Side-chain replacements in a minibinder against DNA polymerase III subunit epsilon

The target is DNA polymerase III subunit epsilon, or possibly one domain of it.

Target sequence: MDPELLSLLVTRTMPFGKYQGRLIADLPGPYLAWFARKGFPPGELGRLLALMLELDHNGLSSLLTPLRQSAGKPSDKSQGKPAGKSAGKSVGKP

The site is mostly helical, with a hydrophobic surface formed by Leu6, Leu51, Leu55, Leu60, Leu63, Leu64 and Leu67. It also includes Pro3, Pro66 and polar residues such as Glu4, Ser7, Glu54 and Ser70.

Starting binder, 86 residues: MSRSSRNSRIKRKIELLALIIQFVSRQVERSRDREELEILEEAADKISRRFYRLAREVPDEDGIRRFERFLRYYKVVFRFLRAAYQ

Here is the predicted structure of the unmutated complex.
């Protein structure tokens, strides 16, 4: 089994359906189980969903949470301008 | 469920743990951040506890022994990294 498959769980997003755009590692167990009943998609996506379901059934899905940070979330290199200009002054509590 | 099917399920769970710990090991090698290393160590500890629980349910086999040796190795690695980063 290729450990790179695990990397994909925490980097790939669901490409369609109710949870489109959500990380595969974040898909709810009941949703994954639904695929097991209807059939997993062919190819790599089906393998990822099946693996994630197995992790969930075995209580191992929580082990992936800290690994999301370690795998590095690819984020936009250019940070948009922060809208963090605080215009108002803090007023004393009433 | 047949005994062959049960053993295959337990071995699969152990294979899943082995994959996760290999991923953790790769992140440890790339990490330069003490907080990240603490997070990785905590994950590895959880993996280790799950492994020992599962390993008691199946006969001792080569794959299980290799995984146990890897877990012992990674414990030494974390001790070294903690000393280096404080």
């Amino acid at each position: 089994m290729d450990p790179e498959l695990l990397s994909l769980l925490v980097t790939r997003t669901m490409p369609f359906g109710k949870y489109q755009g959500r990380l595969i590692a974040d898909l709810p167990g009941p949703y994954l189980a639904w695929f097991a009943r209807k059939g997993f998609p062919p190819g790599e996506l089906g393998r990822l969903l099946a693996l994630m379901l197995e992790l969930d059934h075995n209580g191992l899905s929580s082990l992936l949470t800290p690994l999301r940070q370690s795998a590095g979330k690819p984020s936009d290199k250019s940070q948009g301008k922060p809208a963090g200009k605080s215009a108002g002054k803090s007023v004393g509590k009433p | 469920m047949s005994r062959s099917s049960r053993n295959s399920r337990i071995k699969r769970k152990i294979e899943l743990l082995a994959l996760i710990i290999q991923f953790v090991s790769r992140q440890v090698e790339r990490s330069r951040d003490r907080e990240e290393l603490e997070i990785l160590e905590e994950a590895a500890d959880k993996i280790s506890r799950r492994f020992y629980r599962l390993a008691r349910e199946v006969p001792d086999e080569d794959g299980i022994r290799r995984f146990e040796r890897f877990l012992r190795y990674y414990k030494v690695v974390f001790r070294f990294l903690r000393a280096a980063y404080q």

Every structure here, and every gain, loss or tie in binding, is a computational estimate rather than a measurement. Each mutant is compared with its parent, the best design so far. Replaced residues always belong to the binder, and the partners they touch belong to the target.

Mutant 1 has tyrosine in place of Phe23, which touches target Leu6, Ser7, Leu67 and Ala71, and methionine in place of Ile39, which rests on Pro66. Would it hold the target more firmly?

Result: No, the predicted hold is about the same, and the parent stays. Tyr23 keeps those partners except Ala71, Met39 shifts to Gln69, and binder Gln22 reaches Pro3. The exchanges may simply balance.

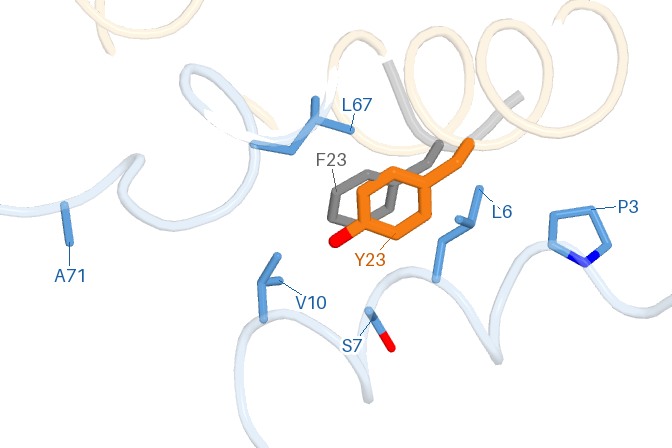
Tyrosine in place of Phe23 near target Leu6, Ser7 and Leu67, with the old side chain gray, the new one orange and target residues blue. The close-ups each come from a single predicted structure, whose polar contacts are dashed; a bond that most other predictions lack is treated as absent in the text.

Mutant 2 puts phenylalanine in place of both Ile20, which meets target Leu6 and Leu63, and Tyr85, which has no stable partner. Is this favourable for binding?

Result: Yes, it is predicted to be favourable, and this becomes the parent. From the first helix, Phe20 keeps the old partners and adds Leu55, Leu64 and Leu67, while binder Arg50 gains a hydrogen bond to Ser62. Phe85 stays out of contact, so a ring filling the leucine surface is the likelier cause, though neither replacement is tested alone.

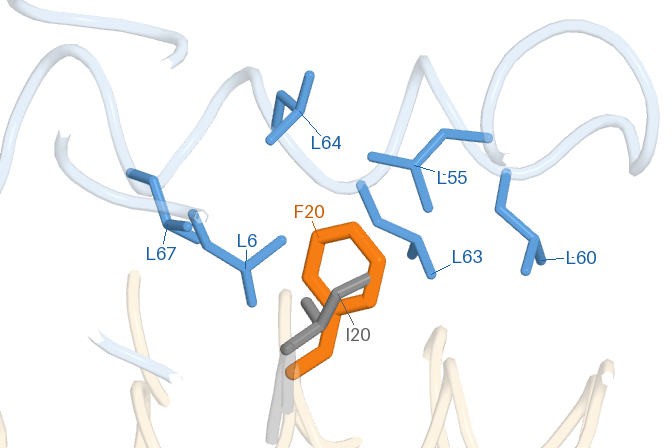
Phenylalanine in place of Ile20 among target Leu6, Leu55, Leu63, Leu64 and Leu67.

Mutant 3 has lysine in place of Arg30, which grazes target Glu4, and valine in place of Ile39, which lies against Pro66 and Gln69. Good idea or bad idea?

Result: Neither. Computed binding holds steady, and the parent stays. Lys30 has no lasting contact and Val39 retains Pro66, suggesting that a smaller branched side chain suffices there.

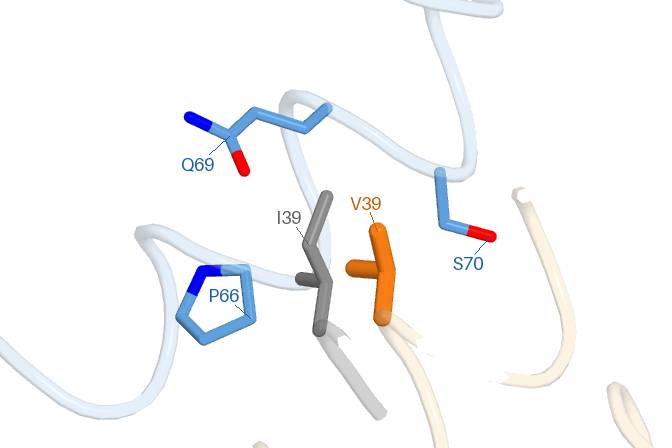
Valine in place of Ile39 beside target Pro66, Gln69 and Ser70.

Mutant 4 has phenylalanine in place of Leu19, which contacts target Met1, Pro3 and Leu6, and glutamine in place of Ala43, which faces Pro66. Does this improve, impair or maintain binding?

Result: It greatly impairs predicted binding. Phe19 loses Leu6. Gln43 still meets Pro66, but binder Glu36 and Ile39 lose packing against Ser70 and Gln69, respectively. Either larger side chain may spoil a close fit.

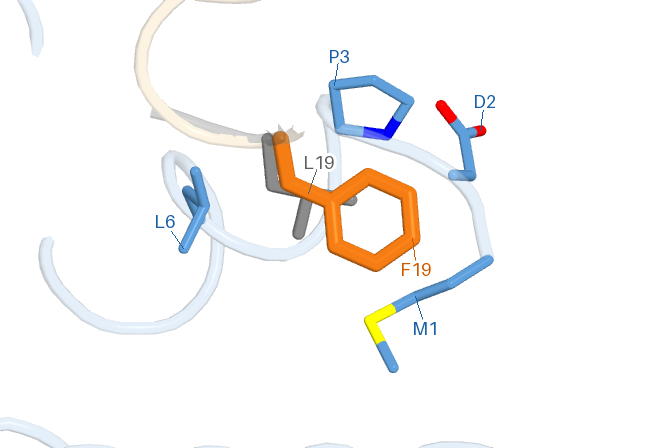
Phenylalanine in place of Leu19 near target Met1, Pro3 and Leu6.

Mutant 5 has methionine in place of Leu19, beside the target's N-terminus, and tryptophan in place of Phe20, amid its leucines. Is affinity gained or lost?

Result: Predicted affinity is lost, and the binder sits differently. Met19 keeps only Met1, while Trp20 leaves Leu6, Leu64 and Leu67 for the region around Leu51, Glu54 and Asn58. The double ring may be too large for the original arrangement.

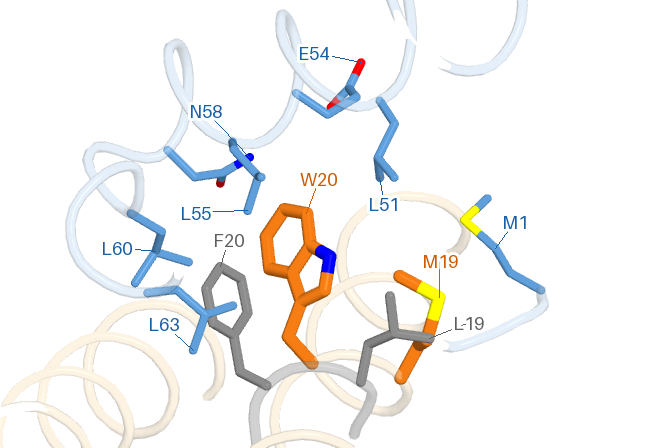
Tryptophan in place of Phe20 and methionine in place of Leu19, with target Met1, Leu51, Leu55 and Leu63.

Mutant 6 has valine in place of Leu17, which brushes target Leu60 and Leu63, and histidine in place of Arg50, which lies on Leu63 and hydrogen-bonds to Ser62 and the Gly59 backbone. Would it grip more firmly?

Result: No, the modelled grip is weaker. Val17 settles against Leu60, but His50 makes neither hydrogen bond, and binder Glu36 loses its bond to Ser70. Histidine probably lacks arginine's reach.

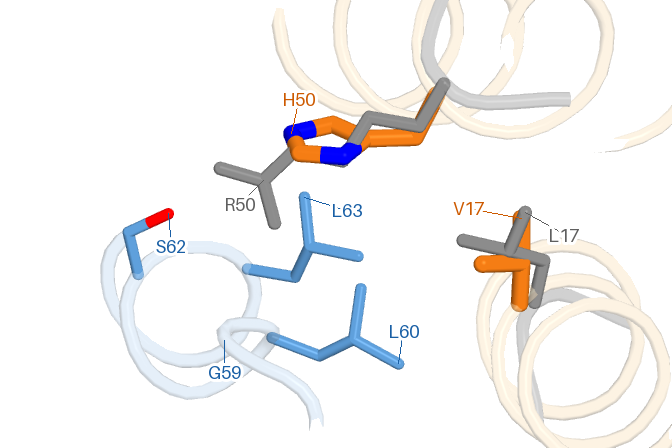
Histidine in place of Arg50 and valine in place of Leu17, with target Gly59, Leu60, Ser62 and Leu63.

Mutant 7 has threonine in place of the lightly engaged Leu17 and serine in place of Asp33, a loop residue salt-bridged to target Lys73. Is the change favourable?

Result: No, it is computed to be unfavourable. Thr17 only skims Leu60, the salt bridge disappears, and binder Glu36 and Arg50 lose their hydrogen bonds to target serines. The missing charge could be responsible, as could threonine's poorer fit to a helix.

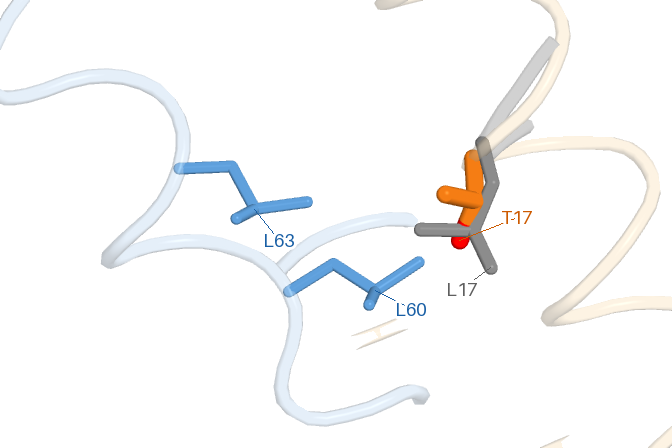
Threonine in place of Leu17 near target Leu60 and Leu63.

Mutant 8 has phenylalanine in place of Gln27, which hydrogen-bonds to target Ser70, and alanine in place of Ile47, which presses on Leu63 from the second helix. A good move or a bad one?

Result: A bad one for predicted binding, which drops. Phe27 cannot make the hydrogen bond, Ala47 hardly reaches Leu63, and binder Phe20 loses Leu55 and Leu64. Ile47 may help hold that ring in position.

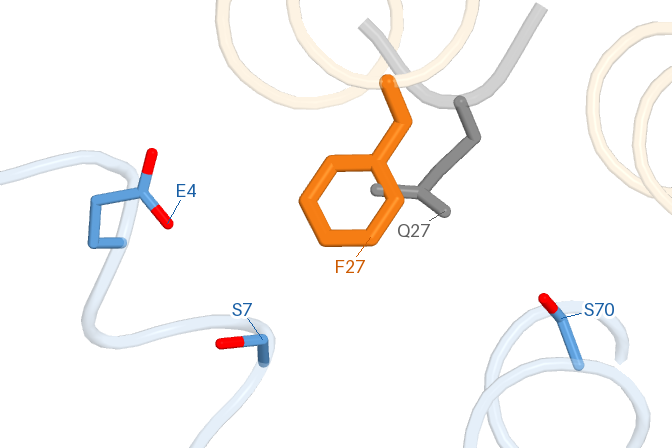
Phenylalanine in place of Gln27, with target Glu4, Ser7 and Ser70.

Mutant 9 has lysine in place of Leu16, which nestles against target Glu54, Leu55, Asn58 and Leu60, and tyrosine in place of Ile47, on Leu63. Is binding improved, impaired or maintained?

Result: It is predicted to be severely impaired. The binder cannot be placed reliably, so its new contacts are unknown. Burying a charge and crowding the interface with a ring are both plausible causes.

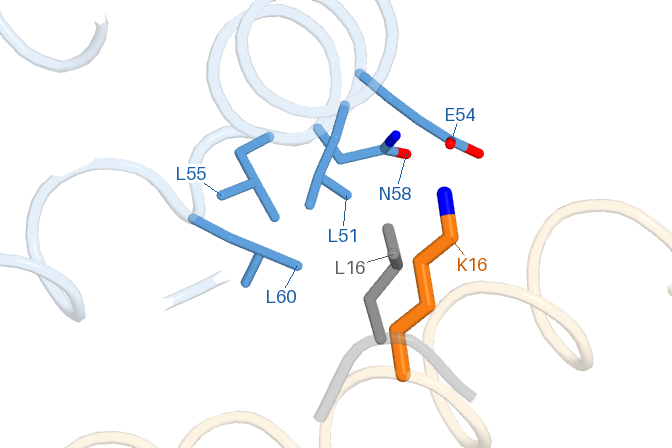
Lysine in place of Leu16, overlaid on the parent's pose near target Glu54, Leu55, Asn58 and Leu60.

Mutant 10 has leucine in place of Phe23, now against target Ser7 and Leu67, and alanine in place of Gln27, bonded to Ser70. Does it gain or lose affinity?

Result: Neither is predicted, and the parent stays. Leu23 keeps both partners and adds Leu6, which binder Leu19 releases. Ala27 has no steady contact, suggesting that the glutamine's hydrogen bond is dispensable or compensated here.

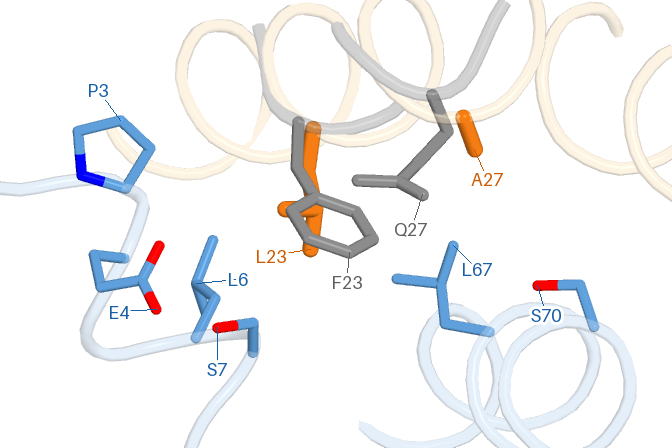
Leucine in place of Phe23 and alanine in place of Gln27, with target Leu6, Ser7, Leu67 and Ser70.

Mutant 11 has threonine in place of Arg12, salt-bridged to target Glu54, and glutamate in place of Phe23, against Ser7 and Leu67. Would it hold on more tightly?

Result: Yes, the predicted hold is tighter, and this becomes the parent. Thr12 gives up the salt bridge. Glu23 lies against Pro3 and Leu6 and hydrogen-bonds to Ser7, which also gains a bond from binder Gln27. Polar partners may suit that hydroxyl better than a ring does, although the two replacements are not tested separately.

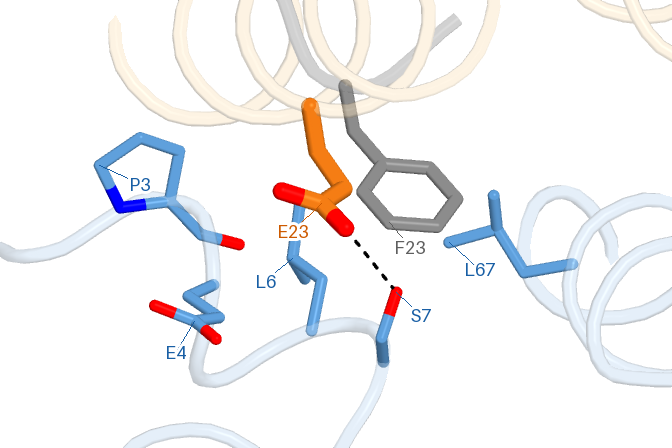
Glutamate in place of Phe23 near target Pro3, Leu6 and Ser7.

Mutant 12 has methionine in place of Arg26, salt-bridged to target Glu4, and glutamate in place of Lys46, which scarcely reaches Leu63. Is this a favourable pair?

Result: Yes, the prediction is favourable, and both pass into the new parent. Met26 rests on Pro3 and Glu4, and Glu46 sits against Leu63. Added packing may outweigh an exposed salt bridge, which water tends to weaken.

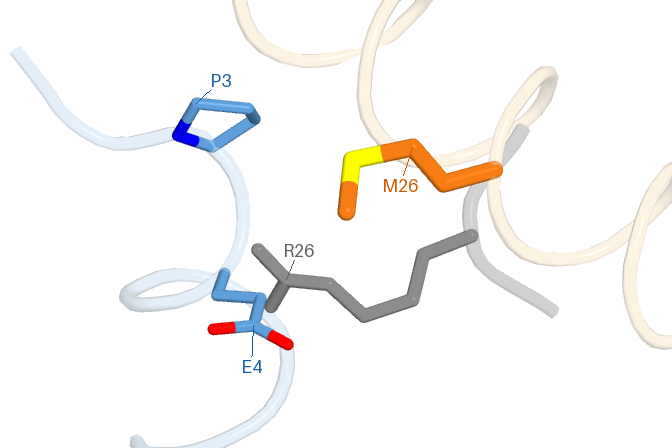
Methionine in place of Arg26 beside target Pro3 and Glu4, with the old binder overlaid on the new pose.

Mutant 13 has phenylalanine in place of Ile39, on target Pro66 and Gln69, and leucine in place of Arg50, which engages Gly59, Ser62 and Leu63. Good or bad for binding?

Result: Bad; computed binding falls. Phe39 keeps its partners, Leu50 retains only Leu63, and binder Met26 loses Pro3. As with histidine, losing arginine's hydrogen bonds is a likely cost, though the ring may contribute.

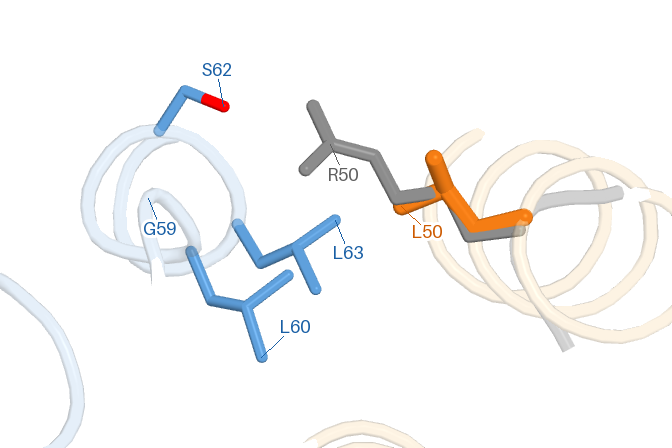
Leucine in place of Arg50 near target Gly59, Ser62 and Leu63.

Mutant 14 has glutamate in place of Arg32, a loop residue without a stable partner, and threonine in place of Ile47, on target Leu63. Should this improve, impair or maintain binding?

Result: It is expected to impair binding. Glu32 remains unengaged, Thr47 and binder Glu46 lose their hold on Leu63, and binder Phe20 again loses Leu55 and Leu64. The resemblance to the alanine mutant suggests that position 47 needs hydrophobic bulk.

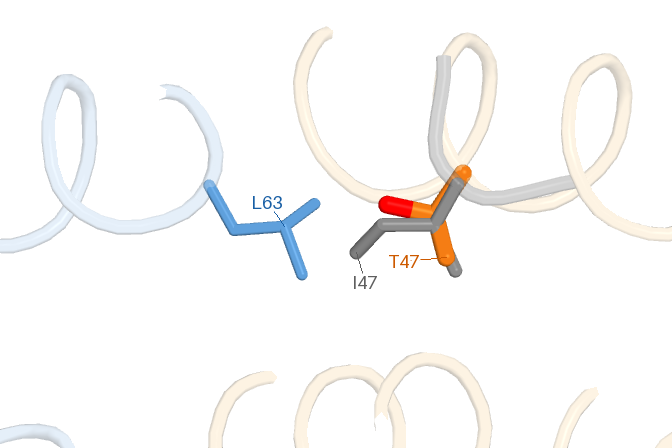
Threonine in place of Ile47 beside target Leu63.

Mutant 15 has alanine in place of Ser31, another unengaged loop residue, and phenylalanine in place of Ile39, on target Pro66 and Gln69. Does affinity rise or fall?

Result: Predicted affinity falls. Ala31 finds no partner, Phe39 loses Pro66, and binder Met26 again loses Pro3. Both Phe39 mutants fare worse, whereas methionine and valine are tolerated, so a rigid ring may fit poorly here.

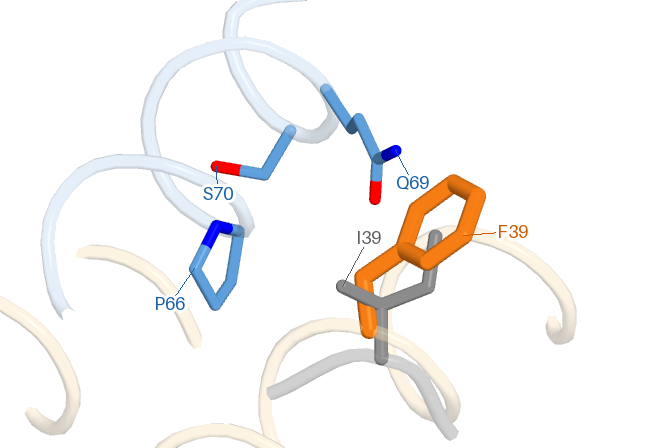
Phenylalanine in place of Ile39 near target Pro66, Gln69 and Ser70.

Mutant 16 has methionine in place of Leu19, now touching target Met1, Pro3, Leu6 and Leu51, and lysine in place of Glu23, which meets Pro3, Leu6 and Leu67 and bonds to Ser7. Would it bind more firmly?

Result: No, it is predicted to bind less firmly. Both positions keep their partners, and binder Lys23 and Arg30 even gain salt bridges to Glu4, while binder Gln27 loses its bond to Ser7. The contacts do not readily explain the decline.

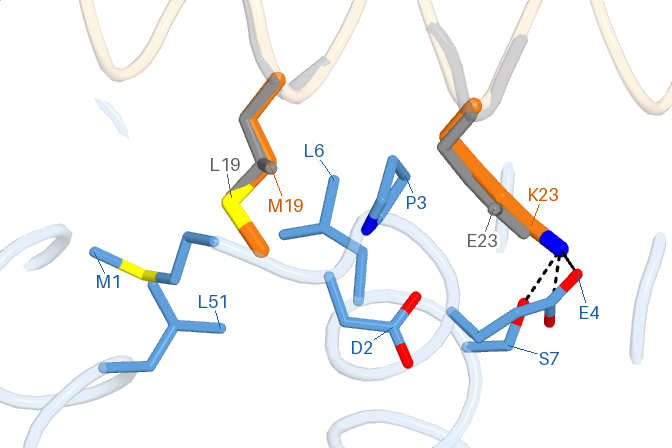
Methionine in place of Leu19 and lysine in place of Glu23, with target Pro3, Glu4, Leu6, Ser7 and Leu51.

The best design overall is mutant 12, predicted to bind far better than the start, with a confidently modelled interface. It carries Thr12, Phe20, Glu23, Met26, Glu46 and Phe85.

Final sequence: MSRSSRNSRIKTKIELLALFIQEVSMQVERSRDREELEILEEAADEISRRFYRLAREVPDEDGIRRFERFLRYYKVVFRFLRAAFQ

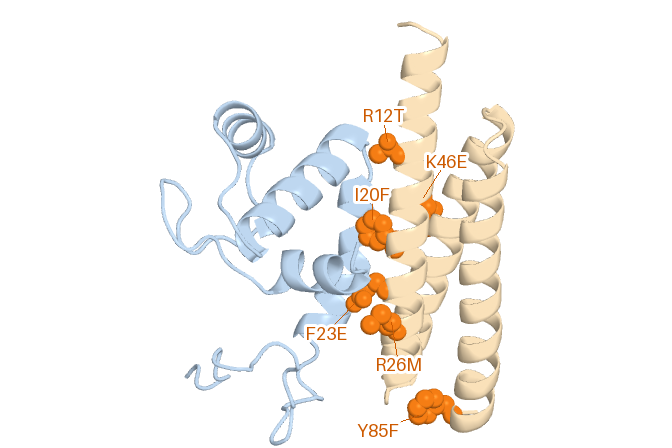
The final complex, with the target pale blue, the binder pale orange and side chains that differ from the start as orange spheres.

The predictions favor a hydrophobic centre of binder Leu16, Leu19, Phe20 and Ile47 against the target's leucines, with a non-aromatic hydrophobic residue at binder position 39 and a small one at 43 facing target Pro66. Around that centre, they favor Glu23 bonding to target Ser7, Met26 on target Pro3, Glu46 on target Leu63, Asp33 paired with target Lys73, and Arg50 reaching target Gly59 and Ser62. The salt bridges from binder positions 12 and 26 appear expendable.

Because the replacements come in pairs, individual warnings are inferences. In the binder, the predictions argue against lysine at 16 or 23, replacing Leu19, tryptophan at 20, phenylalanine at 39, small, polar or aromatic residues at 47, and shorter side chains at 50.